The binder, a nanobody, covers a mostly helical face of the flagellar export chaperone FliS from Planctomycetota. Aromatic, aliphatic and charged side chains mingle on this surface, beside a loop at the target's N-terminus.

Target: MPMTQGSDNPYLRDAVMQATPEQLQLMLYDGCIRFALQARDALERKDYETAYEKLTRAQHIILEMKAGLNYDVNEELCKRVASIYLFLYNKLVDACVQRDIQAIDDALRVLRIERETWQILVDKVSEARRQTGGGGHGDPNAESSAGISIEG

Starting nanobody: QVQLVESGGGLVQAGGSLRLSCAASGFTISNDLVAWYRQAPGKEREWVAAISGPGNITRYADSVKGRFTISRDNAKNTVYLQMNSLKPEDTAVYYCNVKRYIFGLLSEEYWGQGTQVTVSA

Predicted complex (target, then binder):
Amino acid sequence: MPMTQGSDNPYLRDAVMQATPEQLQLMLYDGCIRFALQARDALERKDYETAYEKLTRAQHIILEMKAGLNYDVNEELCKRVASIYLFLYNKLVDACVQRDIQAIDDALRVLRIERETWQILVDKVSEARRQTGGGGHGDPNAESSAGISIEG
Amino acid sequence: QVQLVESGGGLVQAGGSLRLSCAASGFTISNDLVAWYRQAPGKEREWVAAISGPGNITRYADSVKGRFTISRDNAKNTVYLQMNSLKPEDTAVYYCNVKRYIFGLLSEEYWGQGTQVTVSA
């Protein structure tokens, strides 16, 4: 059997590589929710191989989101978000180890809230970009540097 | 390039033990999902055991639980399957499988070439 049977979906890969940071974060939430739901369904069918794989995918997404936190921008917000990610990670591990559907549902409840919060942010950032002519990749705290541009 | 090499298979009497190894080169398997699968002649490949990190979370198929133990040695970049109390129905080619995740959303899957385990009655 060949060692090099890669499994990337080329359309998904392109979408991930072209996403803005805000879009990528939303894709991470959506992926995590999708894998958690697939794991939940697999546990109901006693398909433990599929459940374990999907829970592992969801866990990796949580770790990616945690690693992406930029504490230099807003340390207090990052601490609160990291606590939410730790909660989510632990629930997904409990689901895996104990085959616990309730742990998945607990994680899903929080994931959906966090995903909707992020969607609202993305919508506000997109609206601001359209009103200002778009094109800039905005750091939420970049407003302090805009005065330099205005002088020109 | 990524390469997975299984070893440790062989002929063993029922009740005996074997330890399979899956050595990786071309990348570090510290946090990937590593699984063992097996395939007996004329049957579909079936999942046996998996380990994922961090935390070395292990899971087993019900048919091997209590008899097989999966483990990881990061210093040797190797995953092991300790197989005890072997039965003739464990006879199969055993394959190592690695799933690497990128951003959590993308996956790459790699298989080794397999190692034969034969358990005589």
């Amino acid at each position: 059997m060949p060692m090099t049977q890669g499994s990337d979906n080329p359309y998904l890969r392109d979408a991930v590589m072209q996403a803005t940071p805000e879009q990528l974060q939303l894709m991470l939430y959506d992926g995590c929710i999708r894998f958690a739901l697939q794991a939940r369904d697999a546990l109901e069918r006693k398909d433990y191989e599929t459940a374990y794989e999907k829970l592992t995918r969801a866990q990796h997404i949580i770790l990616e989101m945690k690693a992406g936190l930029n504490y230099d921008v807003n340390e207090e917000l990052c601490k609160r978000v990291a606590s939410i990610y730790l909660f989510l990670y632990n629930k997904l591990v409990d689901a895996c180890v104990q085959r616990d559907i309730q742990a998945i549902d607990d994680a899903l409840r929080v994931l959906r809230i966090e995903r909707e919060t992020w969607q609202i942010l993305v919508d506000k950032v997109s609206e601001a970009r359209r009103q200002t002519g778009g094109g800039g990749h905005g750091d939420p705290n970049a407003e302090s540097s805009a005065g330099i541009s205005i002088e020109g | 390039q990524v390469q997975l090499v299984e070893s440790g298979g062989g002929l063993v009497q029922a009740g005996g033990s074997l330890r399979l190894s899956c050595a990786a080169s071309g990348f570090t398997i510290s946090n990937d999902l590593v699984a063992w699968y097996r395939q007996a002649p004329g049957k579909e490949r079936e999942w046996v055991a998996a380990i994922s990190g961090p935390g070395n979370i292990t899971r087993y198929a019900d048919s091997v639980k209590g008899r097989f133990t999966i483990s990881r040695d990061n210093a040797k970049n190797t995953v092991y399957l300790q197989m005890n109390s072997l039965k003739p129905e464990d006879t199969a080619v055993y394959y190592c499988n690695v799933k690497r995740y990128i951003f959590g959303l993308l996956s790459e899957e790699y298989w080794g070439q397999g190692t034969q385990v034969t358990v005589s009655a």

All structures and outcomes here are computed, and none has been tested experimentally. Numbering is sequential along each chain. Mutations are always in the binder, and each variant is compared with the parent sequence, the best design up to that point.

In CDR3, Ile102 grazes target Arg13, while Leu106 packs against target Leu12, Arg13 and Val16. Does mutating Ile102 to Trp and Leu106 to Glu bring about stronger binding?

Prediction: No, binding weakens greatly, and no reliable pose emerges. A charge on a largely hydrophobic patch may be costly, though the bulky tryptophan could also be responsible.

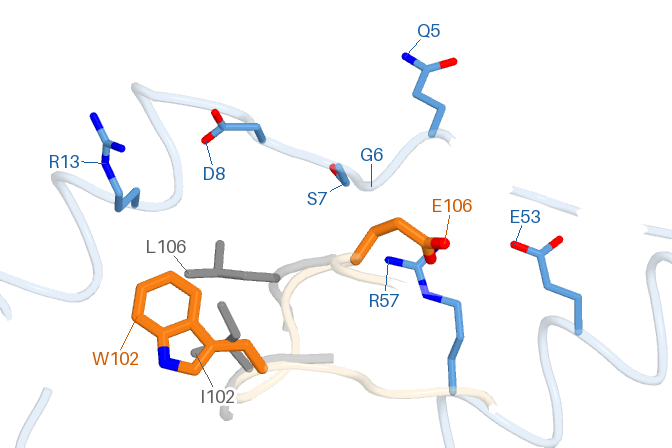
Ile102 to Trp and Leu106 to Glu near target Asp8, Arg13 and Arg57, with old side chains gray, new ones orange and target residues blue. Each close-up shows one of several predicted models, with close polar atoms joined by dashes; the description keeps to bonds found in a majority of the models.

Ser52 in CDR2 hydrogen-bonds to target Tyr52. In CDR3, Tyr101 rests on target Arg57 and His60, and Glu109 brushes the N-terminal loop. Should Ser52 to Thr, Tyr101 to His and Glu109 to Ser together be considered a downgrade?

Prediction: Yes, a large one. The variant has no dependable pose, so contacts cannot tell us which mutation matters.

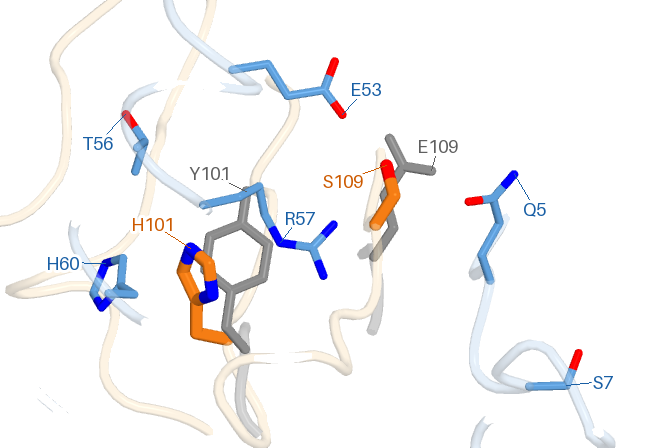
Tyr101 to His and Glu109 to Ser near target Gln5, Arg57 and His60.

Ser107 in CDR3 makes backbone hydrogen bonds to target Asp8, and Ser52 bonds to target Tyr52. True or false: Ser52 to Asn with Ser107 to Ile would favor binding.

Prediction: False; it would strongly disfavor binding, leaving the pose unresolved. Either replacement might disturb its serine's hydrogen-bond geometry.

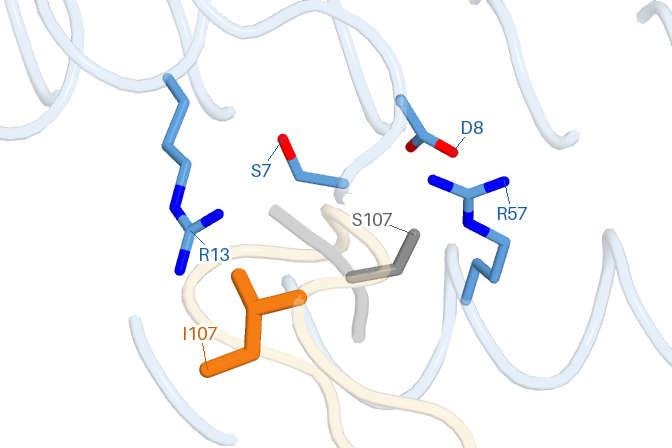
Ser107 to Ile beside target Ser7, Asp8, Arg13 and Arg57.

Leu105 in CDR3 nestles against target Val16, Met27 and Leu28, with its backbone bonded to target Arg57. After Leu105 to Phe, does the nanobody bind more or less avidly?

Prediction: Far less avidly, it seems, with no convincing pose. Both residues are hydrophobic, so the rigid ring is probably too large or the wrong shape here.

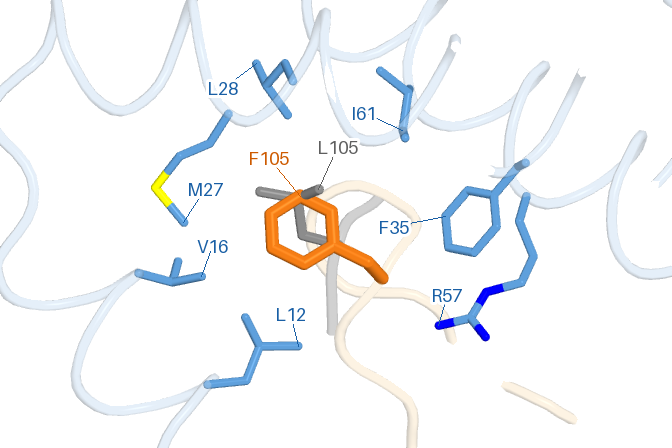
Leu105 to Phe among target Val16, Met27, Leu28 and Arg57.

Asn56 in CDR2 has no lasting contact, Lys99 in CDR3 lies against target Glu53, and Ser107 bonds to target Asp8. Do Asn56 to Asp, Lys99 to Glu and Ser107 to Ile strengthen binding?

Prediction: No, binding is much weaker and the pose is uncertain. The new glutamate may repel target Glu53, but the other mutations could contribute.

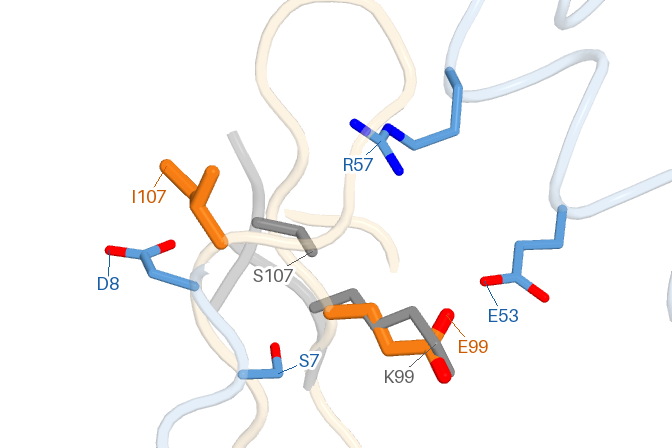
Ser107 to Ile and Lys99 to Glu, laid onto the parent's pose near target Asp8 and Glu53.

Leu33 in CDR1 packs on target Tyr52, Glu53 and Thr56. Arg59 in CDR2 touches target Tyr52 and Cys96, bonding to the latter's backbone, and sits near target Arg99. We would like to know whether Leu33 to Asp with Arg59 to Ser is a downgrade.

Prediction: No, an upgrade, and this becomes the parent sequence. Asp33 hydrogen-bonds to target Thr56 and His60, while Ser59 still touches target Tyr52. The new bonds and relief from like-charge repulsion may both help, outweighing losses such as the backbone bond from binder Pro54 to target Tyr89.

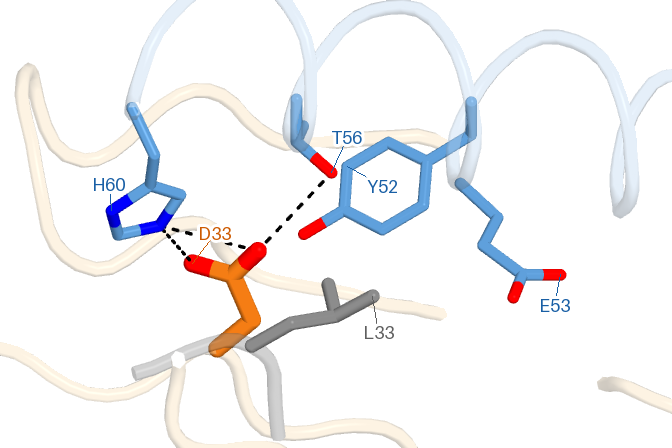
Leu33 to Asp among target Tyr52, Glu53, Thr56 and His60.

Asp33 now bonds to target Thr56 and His60, while the backbones of Ser107 and Glu109 bond to target Asp8 and Gln5, respectively. True or false: Asp33 to Leu, Ser107 to Ile and Glu109 to Gly would favor binding.

Prediction: False; they would greatly disfavor it. Leu33 packs on target Tyr52, and the other two only skim the target. Losing hydrogen bonds at all three positions probably outweighs a new salt bridge from binder Glu108 to target Arg13.

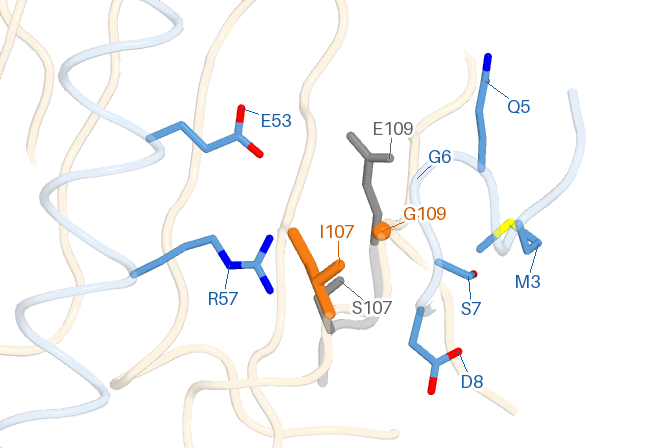
Ser107 to Ile and Glu109 to Gly beside target Gln5, Ser7 and Asp8.

Asn31 in CDR1 makes only glancing contact with target His60. After Asn31 to Thr, is binding more or less avid?

Prediction: Apparently neither, so the parent sequence stays. Threonine is just as peripheral, which likely explains the indifference.

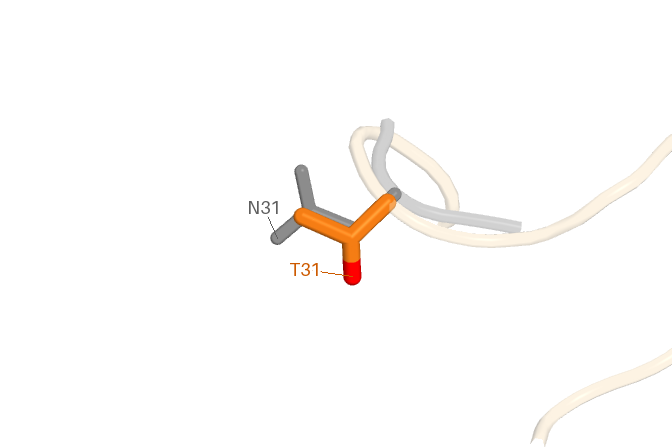
Asn31 to Thr, with no target residue close enough to draw.

Asp33 bonds to target Thr56 and His60, Ser52 lies on target Tyr52 with a backbone bond, and Arg100 in CDR3 has no persistent partner. Do Asp33 to Leu, Ser52 to Ala and Arg100 to Phe bring about stronger binding?

Prediction: No, binding weakens sharply, without a trustworthy pose. Both variants restoring Leu33 fare badly, suggesting that aspartate matters, although neither isolates it.

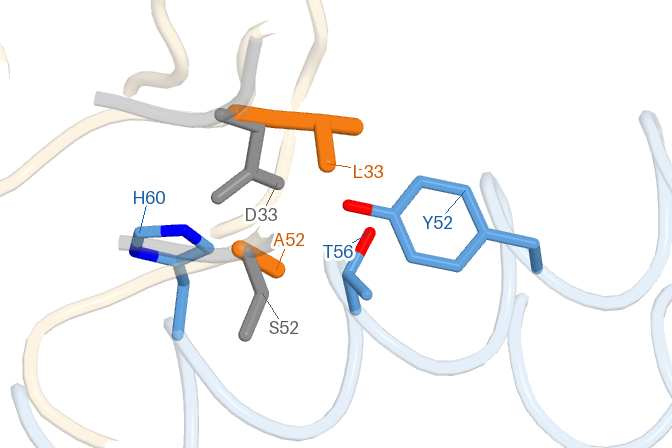
Asp33 to Leu and Ser52 to Ala, laid onto the parent's pose near target Tyr52, Thr56 and His60.

Leu105 still contacts target Val16, Met27, Leu28 and Arg57, while Tyr110 in CDR3 grazes target Met3 and Thr4. Should Leu105 to Ala with Tyr110 to Ile count as a downgrade?

Prediction: No, essentially a lateral move, and it is not kept. Ala105 hardly reaches the target and Ile110 makes no regular contact. The pose shifts, and new packing by binder Ile57 on target Tyr52 and Val97 may compensate. Position 105 seems to tolerate shrinking better than added bulk.

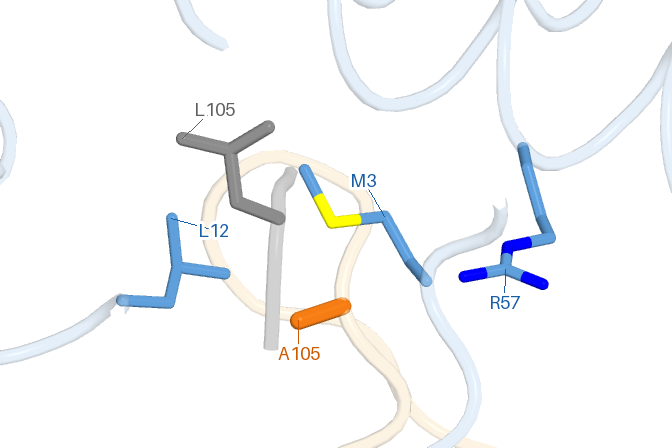
Leu105 to Ala near target Leu12 and Arg57, with the old binder laid onto the new pose.

Tyr101 lies against target Arg57 and His60, and Leu106 against target Asp8, Leu12, Arg13 and Val16. True or false: Tyr101 to Gly with Leu106 to Ile would favor binding.

Prediction: False; it would disfavor binding. The pose moves, Gly101 loses touch, and Ile106 packs on target Arg57 with a backbone bond to target Asp8. Lost packing or glycine's flexibility could be the cause.

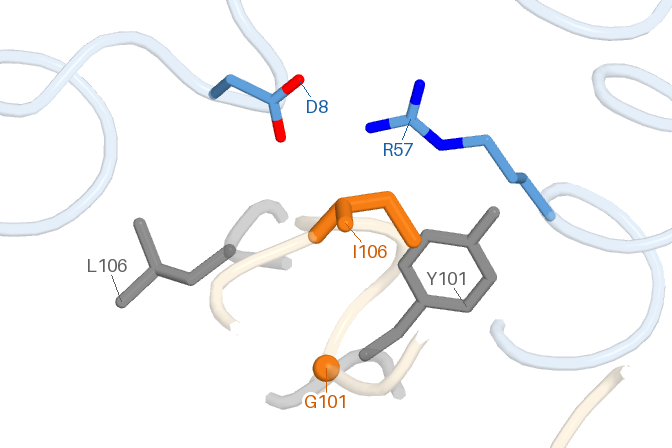
Leu106 to Ile and Tyr101 to Gly near target Asp8 and Arg57, with the old binder laid onto the new pose.

Gly104 in CDR3 lightly touches target Arg57, Ile61 and Glu64. After Gly104 to Gln, does the nanobody bind more or less avidly?

Prediction: Less avidly, it seems. Glutamine packs on target His60, Ile61 and Glu64 and bonds to target Arg57 through its backbone. However, binder Leu106 leaves target Val16, and binder Glu109 and Trp111 lose bonds to target Gln5. Fitting a side chain here may displace the rest of the loop.

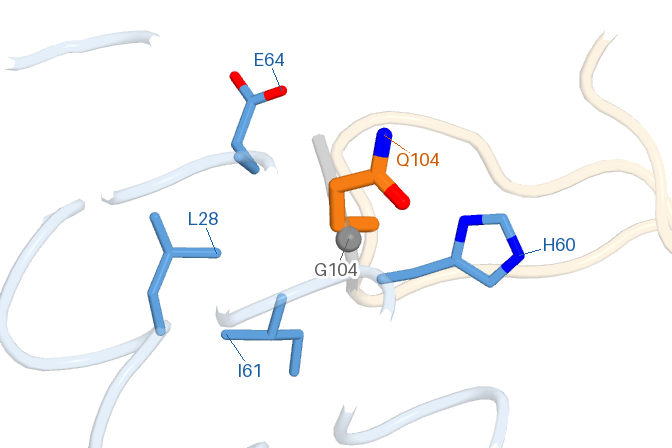
Gly104 to Gln beside target His60, Ile61 and Glu64.

Ile57 in CDR2 packs against target Val93 and Cys96. Does Ile57 to Thr bring about stronger binding?

Prediction: Yes, stronger binding results, giving a new parent sequence. Threonine packs on target Tyr52, Thr56 and Cys96 and hydrogen-bonds to target Gln59, while binder Asn56 gains a bond to target Tyr89. A branched side chain with a hydroxyl probably suits this partly polar site.

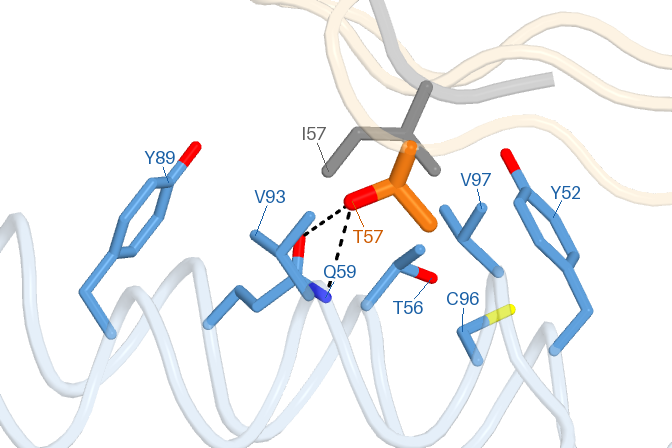
Ile57 to Thr among target Tyr52, Thr56, Gln59 and Cys96.

Tyr101 continues to rest on target Arg57 and His60. We would like to know whether Tyr101 to Thr is a downgrade.

Prediction: No, it is about level, and tyrosine stays. Threonine retains the contact with target His60, and new bonds, including one from binder Gly104's backbone to target Arg57, may offset the missing ring.

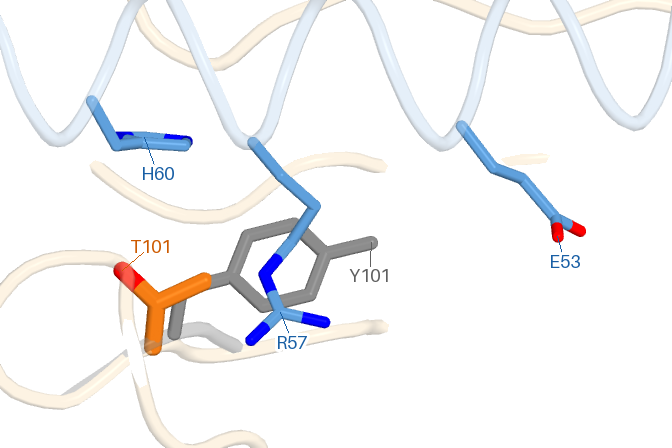
Tyr101 to Thr near target Glu53, Arg57 and His60.

Ser107 and Glu108 in CDR3 now only brush the target, mainly its N-terminal loop, where Tyr110 packs on target Met3 and Thr4. True or false: Ser107 to Arg, Glu108 to Asn and Tyr110 to Arg would favor binding.

Prediction: True, and all three are kept. None of the new residues holds a steady contact, so the gain is hard to explain directly. CDR3 may settle differently: binder Phe103 takes over target Leu28 from binder Leu105. Framework residues Asp62 and Lys65 also gain packing on target Tyr48 and Arg99, respectively.

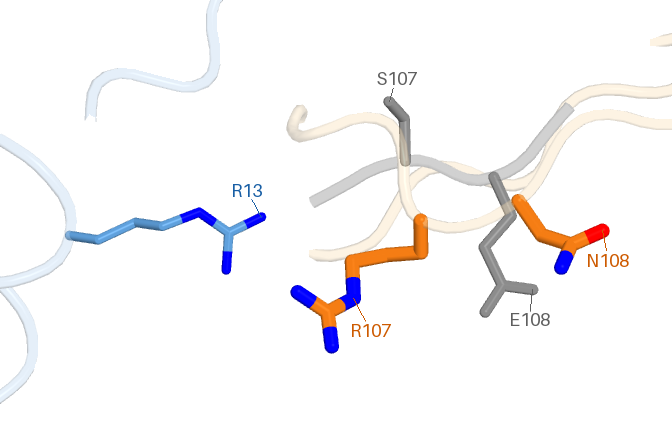
Ser107 to Arg and Glu108 to Asn near target Arg13, with the old binder laid onto the new pose.

This last variant is the best overall, with a confidently modelled interface and far better predicted binding than the start. It carries Leu33 to Asp, Ile57 to Thr, Arg59 to Ser, Ser107 to Arg, Glu108 to Asn and Tyr110 to Arg.

Final nanobody: QVQLVESGGGLVQAGGSLRLSCAASGFTISNDDVAWYRQAPGKEREWVAAISGPGNTTSYADSVKGRFTISRDNAKNTVYLQMNSLKPEDTAVYYCNVKRYIFGLLRNERWGQGTQVTVSA

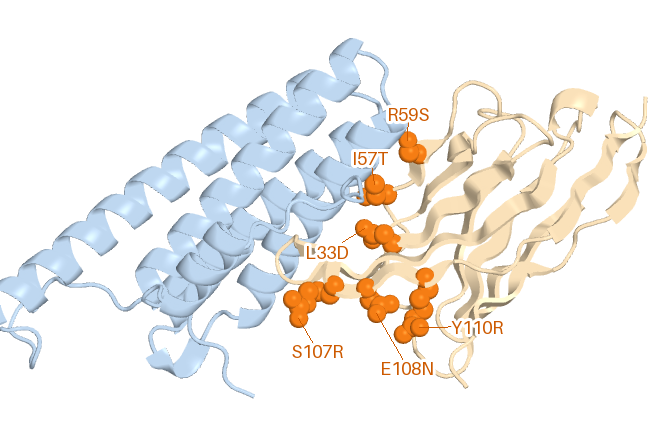
The final complex, with the target pale blue, the binder pale orange and side chains that differ from the start as orange spheres.

The predictions favor a binder that grips the target's helices with compact, polar side chains. Aspartate at binder position 33 pairs with target Thr56 and His60, threonine at 57 with target Gln59, and asparagine at 56 with target Tyr89. Small binder residues at 50, 52 and 59 surround target Tyr52. From the framework, Tyr37 and Trp47 meet target Glu49, and Asp62 forms a salt bridge with target Arg99. In CDR3, Phe103 packs on target Leu28 and Glu64, tyrosine or threonine at 101 covers target His60, and glycine is preferred to glutamine at 104. Steady contact with the target's N-terminal loop appears dispensable.

The models argue most directly against phenylalanine at binder position 105. Returning to leucine at 33, replacing serine at 52 and placing isoleucine at 107 also look risky, though each appears only alongside other mutations.